# Substitutions in a minibinder against an SMI1/KNR4 family protein

The starting design was a 67-residue minibinder aimed at an SMI1/KNR4 family protein. Every structure and binding effect described here was predicted by computation, and none was measured in a laboratory.

Target sequence: MVGCPGLPGFVHEGDPLVDRVVDLDAAAAVLAERAARWRSAGLAVGEMTWRDWEAEWPQPLETDWARVNDPDPLGLITSGSAEALLSVVLFRGGWADVDFFDGLDDGGALPASDIESAADFAARVDQWIVRVFGGLGSVR

Starting binder sequence: SNRSKELKEAFQELIEEIKENKPTNKEEVFEVMKEMMQLMQKPPSEEEMKEVIKELKEKLKEIIEKQ

Co-folded model of the target and the binder:
Amino acid sequence: MVGCPGLPGFVHEGDPLVDRVVDLDAAAAVLAERAARWRSAGLAVGEMTWRDWEAEWPQPLETDWARVNDPDPLGLITSGSAEALLSVVLFRGGWADVDFFDGLDDGGALPASDIESAADFAARVDQWIVRVFGGLGSVR
Amino acid sequence: SNRSKELKEAFQELIEEIKENKPTNKEEVFEVMKEMMQLMQKPPSEEEMKEVIKELKEKLKEIIEKQ
Repeated sequence: MVGCPGLPGFVHEGDPLVDRVVDLDAAAAVLAERAARWRSAGLAVGEMTWRDWEAEWPQPLETDWARVNDPDPLGLITSGSAEALLSVVLFRGGWADVDFFDGLDDGGALPASDIESAADFAARVDQWIVRVFGGLGSVR
Repeated sequence: SNRSKELKEAFQELIEEIKENKPTNKEEVFEVMKEMMQLMQKPPSEEEMKEVIKELKEKLKEIIEKQ
């Protein structure tokens, strides 16, 4: 197949396989499966959100999957009773913007590159939840 | 994107103010930080984004000044 002729440095929007590393439907199921356990542990789990790659900028956050034509990314905010916060924005290309506040005086980004699948995302999410909200059953 | 970078910078600025001033009203600080994270997930117009960031910084300043 002849590639697009173009300017030096032109980046193809790409091969669909490269662009769609993580199945966001499966990733949403990962979050939904965990939400009941997180709520039972005392966490407040927000609504899942999507942006629509086909929508005009600035793209709205949608909470109704049926209104989204070409989803990327998927987002969720979770908070704890100790006023800690975790924000996850998963991009279908295999990375996420993950930010936290510890409820006291620390916060920032967490490593979230090279996510290979919804199963890999599941393992990362479990680690982020423990990192931010702890696993000791104490919520301060 | 430039908006994503600006949002992350604003988030870090709020964290730095908290570290420096150690506000005691944790519930009010939590609400500010939650609103900031909500802003980071919702890409508003550039003008709206800047207005909300300014409002959040002012809220944190007021929280600090009350202690």

The binder laid two helices across the target's strands. From the first, Phe11, Ile15 and Ile18 covered a patch formed by target Phe101, Asp105, Gly107 and Gly108. From the second, Val29 and Met33 met target Phe101, Phe30 and Met37 rested on target Leu85, and Gln41 hydrogen-bonded to the strands. The following loop lay near target Arg51.

## F30W

Engineered into the starting design, F30W loosened predicted binding. In the binder's second helix, Phe30 had packed against target Ser79, Glu83 and Leu85. Tryptophan added a hydrogen bond to the Glu83 backbone but lost Ser79, suggesting that the larger ring fitted less well.

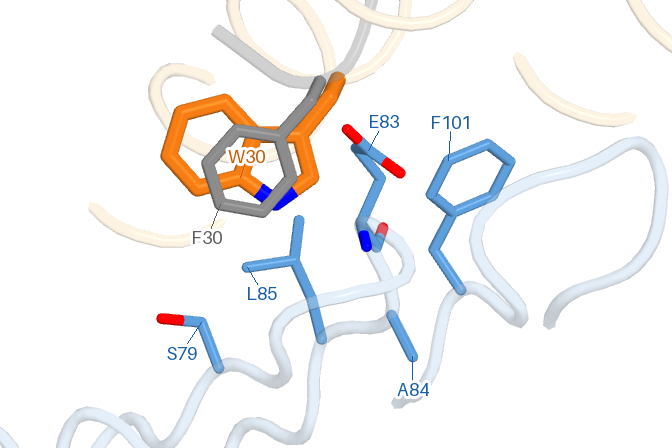
F30W near target Ser79, Glu83 and Leu85, with the old side chain gray, the new one orange and target residues blue. Each close-up shows one of several predicted models, with close polar atoms joined by dashes; the text goes by what most predictions agree on, which may be fewer bonds.

## I15M

I15M was likely neutral for binding. In the binder's first helix, Ile15 had touched target Phe101 and Gly107. Methionine, also nonpolar but more flexible, kept both and reached Asp106. The starting design remained the best design so far.

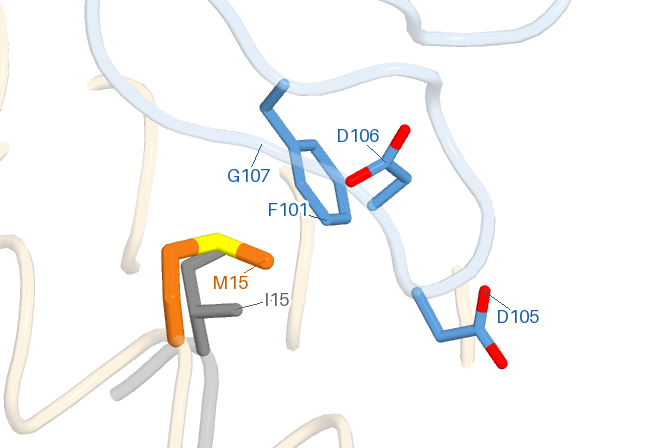
I15M beside target Phe101, Asp106 and Gly107.

## M33R

The M33R variant's predicted affinity sank far below that of the starting design. Binder Met33 had lain against target Phe101, but with arginine the complex could not be modelled reliably. A charge was plausibly unwelcome in this nonpolar contact.

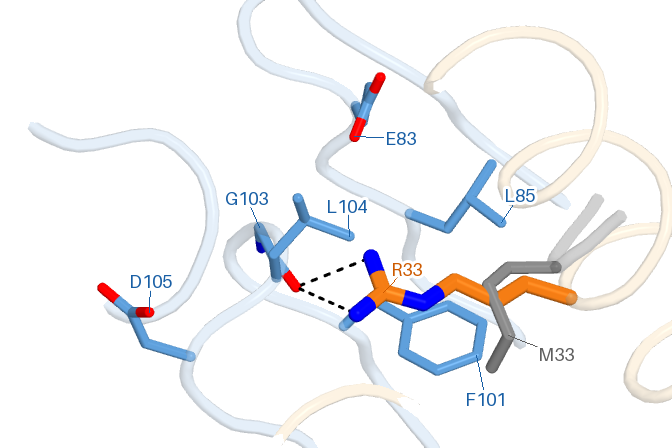
M33R with target Leu85, Phe101 and Asp105.

## F30Q

The computed verdict on F30Q was reduced binding. Glutamine hydrogen-bonded to the backbone of target Glu83 and Ala84 and still touched Leu85, but it too lost Ser79. Polar bonds apparently could not replace the packing of the phenyl ring.

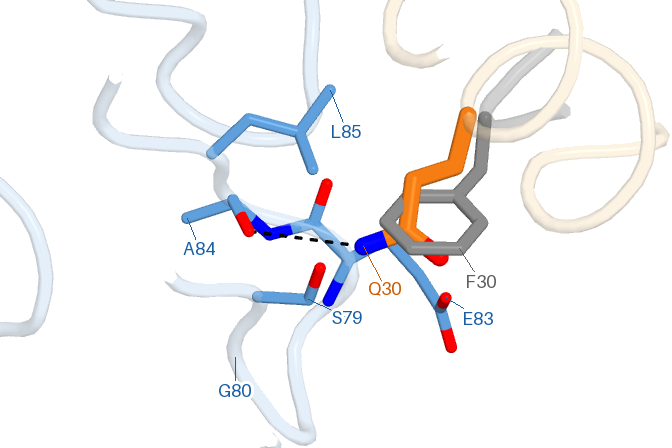
F30Q near target Ser79, Glu83, Ala84 and Leu85.

## Q38F

For predicted binding, Q38F was inconsequential. Gln38, in the binder's second helix, had only grazed target Ile77, whereas phenylalanine packed against it. Binder Gln41 meanwhile lost its backbone hydrogen bond to target Arg51, perhaps offsetting any gain. The substitution was not kept.

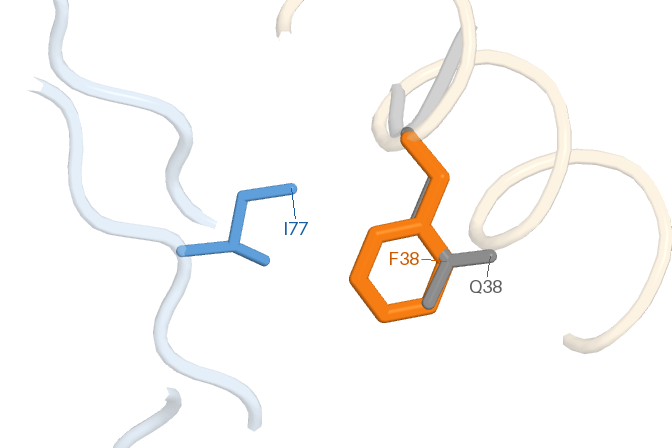
Q38F beside target Ile77.

## K8E

The modelled effect of K8E on binding was an improvement. Lys8, in the binder's first helix, had formed salt bridges with target Asp97 and Asp99, while glutamate made no lasting target contact. Farther away, binder Lys42 gained contact with target Pro60, and binder Gln41 and Pro43 lost contacts with target Arg51.

These changes did not explain the gain, although salt bridges exposed to water often contribute little. The K8E variant became the best design so far.

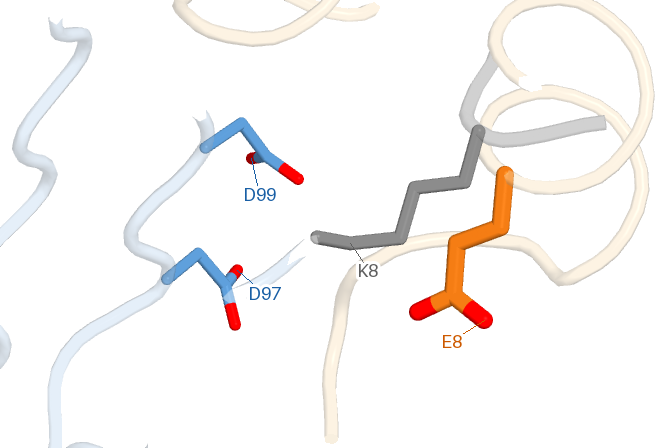
K8E with target Asp97 and Asp99.

## N2V

Added to the K8E design, N2V preserved predicted binding. Neither asparagine nor valine engaged the target steadily from this loop at the binder's N-terminus, so the substitution had little to act on. It was not carried forward.

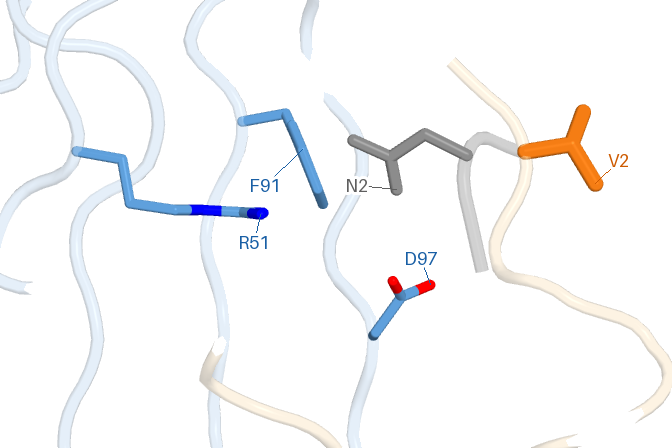
N2V with target Arg51, Phe91 and Asp97.

## M37Q

M37Q was likely very detrimental to binding. From the binder's second helix, Met37 had packed against target Leu85, Ser87, Asp99 and Phe100. The variant adopted a different pose, with glutamine touching target Val89 and hydrogen-bonding to the backbone of Leu76 and Val88. Since the side chains are similar in length, methionine's nonpolar character probably helped anchor the original arrangement.

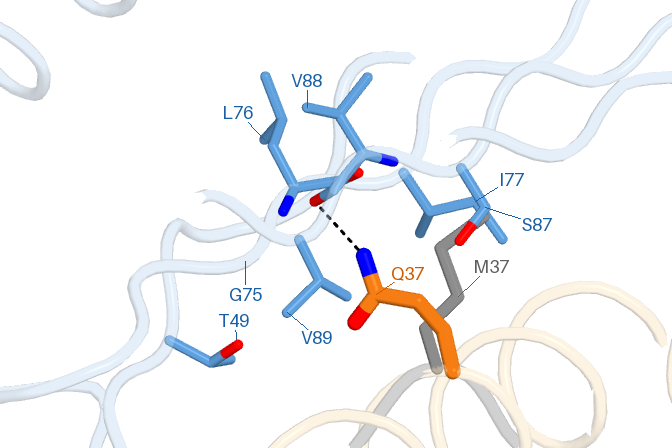
M37Q near target Leu76, Val88 and Val89, with the old binder laid onto the new pose.

## K19W

The K19W variant's predicted affinity fell far below that of the best design so far. Lys19, in the binder's first helix, had rested on target Asp105. Tryptophan lay against Asp106 and Gly107 instead, and binder Ile15 and Ile18 lost their contacts with Asp106 and Asp105, respectively. A bulky, uncharged ring seemed a poor match for this acidic loop.

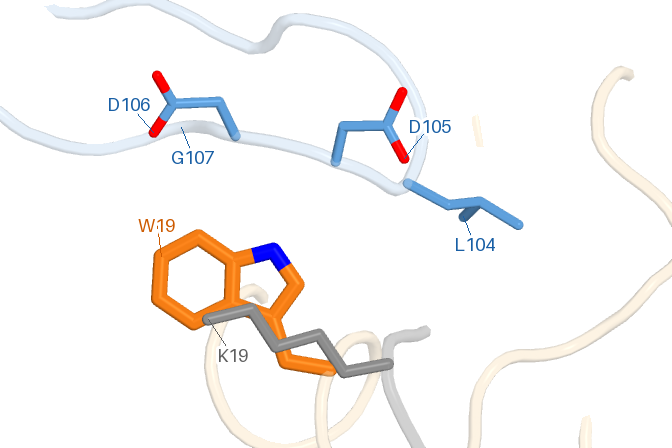
K19W beside target Asp105, Asp106 and Gly107.

## I15E

The computed verdict on I15E was greatly reduced binding. In the K8E design, binder Ile15 touched target Phe101, Asp106 and Gly107. Glutamate hydrogen-bonded to the backbone of Gly107 and Gly108 but gave up Phe101 and Asp106. Trading nonpolar packing for a negative charge near aspartates was probably costly.

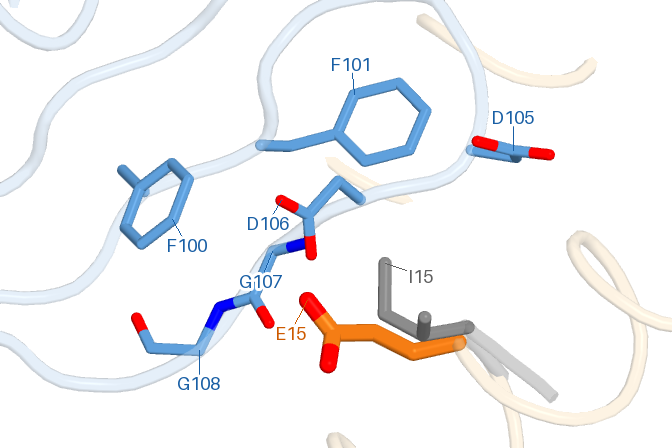
I15E near target Phe101, Asp106, Gly107 and Gly108.

## P43E

For predicted binding, P43E was beneficial. Pro43, in the loop after the binder's second helix, had by then only brushed target Arg51. Glutamate formed a salt bridge with that arginine and packed against both it and target Trp57. Complementary charge combined with packing plausibly accounted for the gain. The variant carrying K8E and P43E became the best design so far.

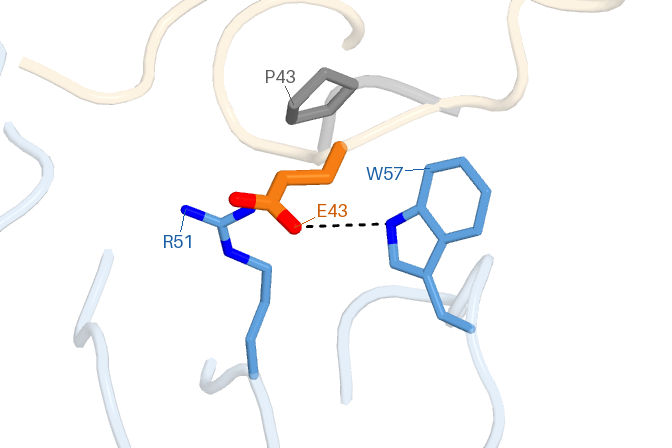
P43E beside target Arg51 and Trp57.

## K26R

The modelled effect of K26R on binding was neutral. Lys26, in the binder's second helix, had made little contact with the target. Arginine formed a salt bridge with target Glu83 and hydrogen bonds to the backbone of Ala82 and Gly103. These may only have repaid the cost of displacing water, and lysine stayed.

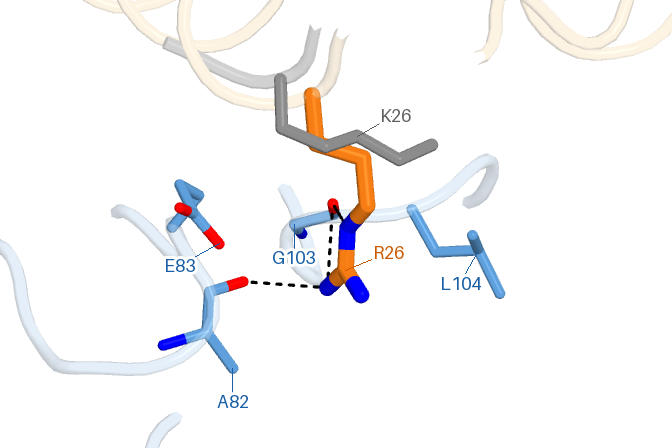
K26R near target Ala82, Glu83 and Gly103.

## M33R with K8E and P43E

Engineered into the best design so far, M33R greatly weakened predicted binding. Here arginine still touched target Phe101 and formed a salt bridge with Asp105. However, binder Ile18 lost Phe101 amid other shifts, again suggesting that a long, charged side chain disturbed this nonpolar cluster.

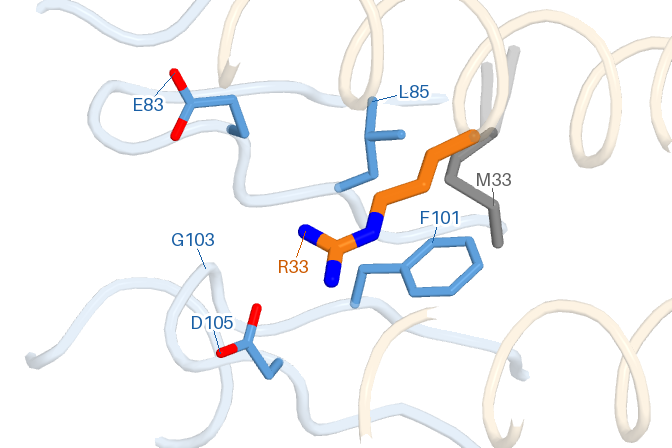
M33R beside target Phe101 and Asp105.

## S45T

S45T was likely neutral for binding. Ser45, in the binder loop beyond Glu43, had only skimmed target Trp57. Threonine, larger by a methyl group, packed against Trp57 and Pro58, but this peripheral contact apparently added little and the substitution was not kept.

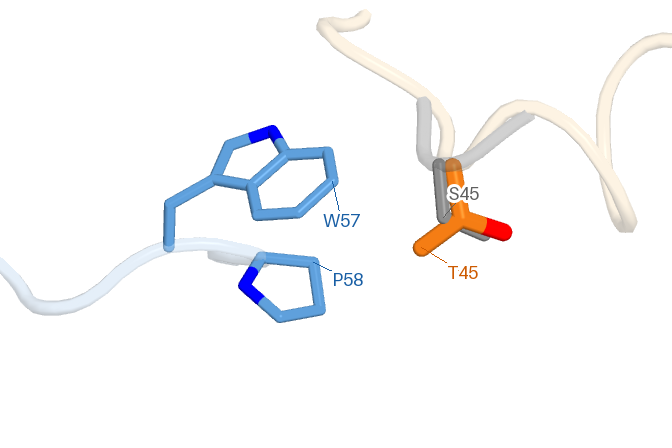
S45T beside target Trp57 and Pro58.

## P44F

The P44F variant's affinity probably dropped below that of the best design so far. Proline and phenylalanine alike scarcely reached target Trp57. Elsewhere, binder Arg3 lost its salt bridge to target Asp99, binder Glu8 came near that same acid, and binder Gln41 lost its hydrogen bond to the target Val88 backbone. Proline's rigidity may have helped hold the binder in register.

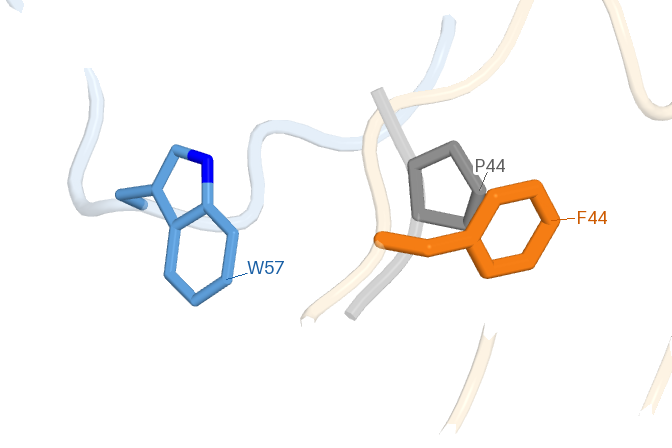
P44F near target Trp57.

## F30I

The computed verdict on F30I was reduced binding. Isoleucine touched target Glu83 and Phe101 but lost Ser79 and Leu85. Like tryptophan and glutamine, it failed to reproduce phenylalanine's contacts, suggesting that shape mattered as well as hydrophobicity.

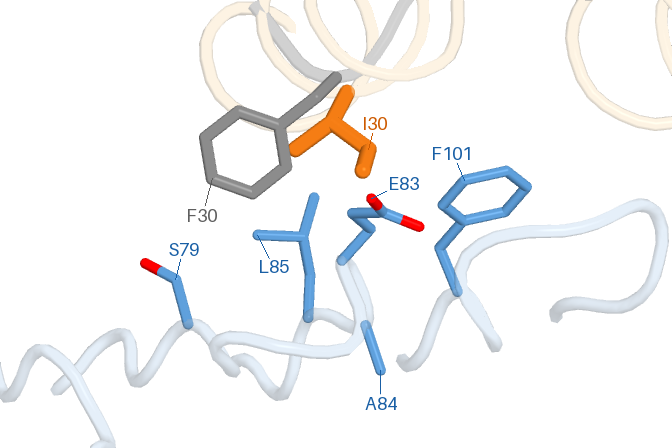
F30I with target Ser79, Glu83, Leu85 and Phe101.

## I15F

For predicted binding, I15F was very harmful. Phenylalanine kept isoleucine's contacts with target Phe101, Asp106 and Gly107, but binder Ile18 and Lys19 both lost target Asp105. Given that methionine had been tolerated, the rigid ring was probably too bulky for this space.

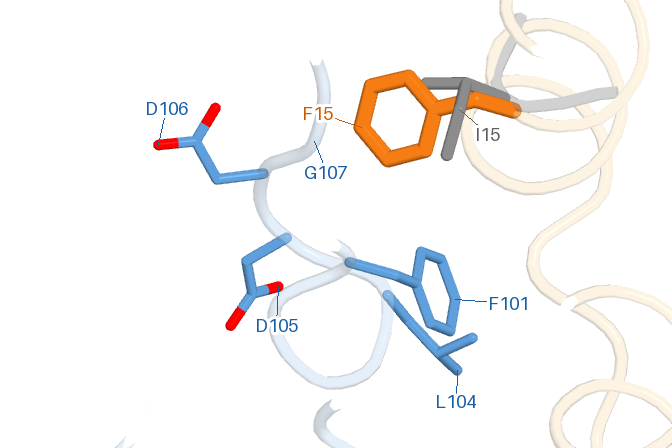
I15F beside target Phe101, Asp105, Asp106 and Gly107.

## The final design

The best design overall carried K8E and P43E. It was predicted to bind far better than the starting design, with a confidently modelled interface.

Final binder sequence: SNRSKELEEAFQELIEEIKENKPTNKEEVFEVMKEMMQLMQKEPSEEEMKEVIKELKEKLKEIIEKQ

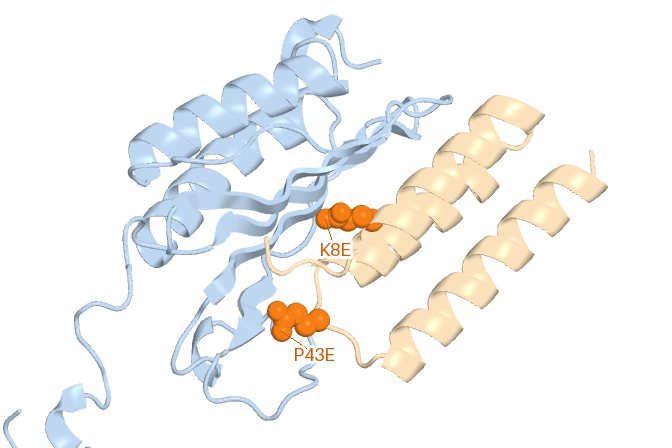
The final complex, with the target pale blue, the binder pale orange and the side chains changed by K8E and P43E as orange spheres.

## What this target wants from a binder

The predictions favored a closely fitted nonpolar face over the target's strands. On the binder, that meant isoleucine or methionine at position 15 and methionine at 33 against target Phe101, with phenylalanine at 30 and methionine at 37 against target Leu85. Binder Phe11, Ile18, Val29 and Met40 extended this face, and Gln41 hydrogen-bonded to target Ser87 and Val88, though these binder positions were never varied.

Around the edge, the predictions favored binder glutamate at 43 facing target Arg51, lysine over tryptophan at 19 beside the acidic loop, and proline over phenylalanine at 44. They also preferred glutamate to lysine at 8, for reasons the contacts left unclear.

They disfavored charged or polar replacements in the nonpolar face, even those that made new hydrogen bonds or salt bridges, and larger rings at 15 or 30. Extra contacts from binder positions 26, 38 and 45 brought no clear predicted gain.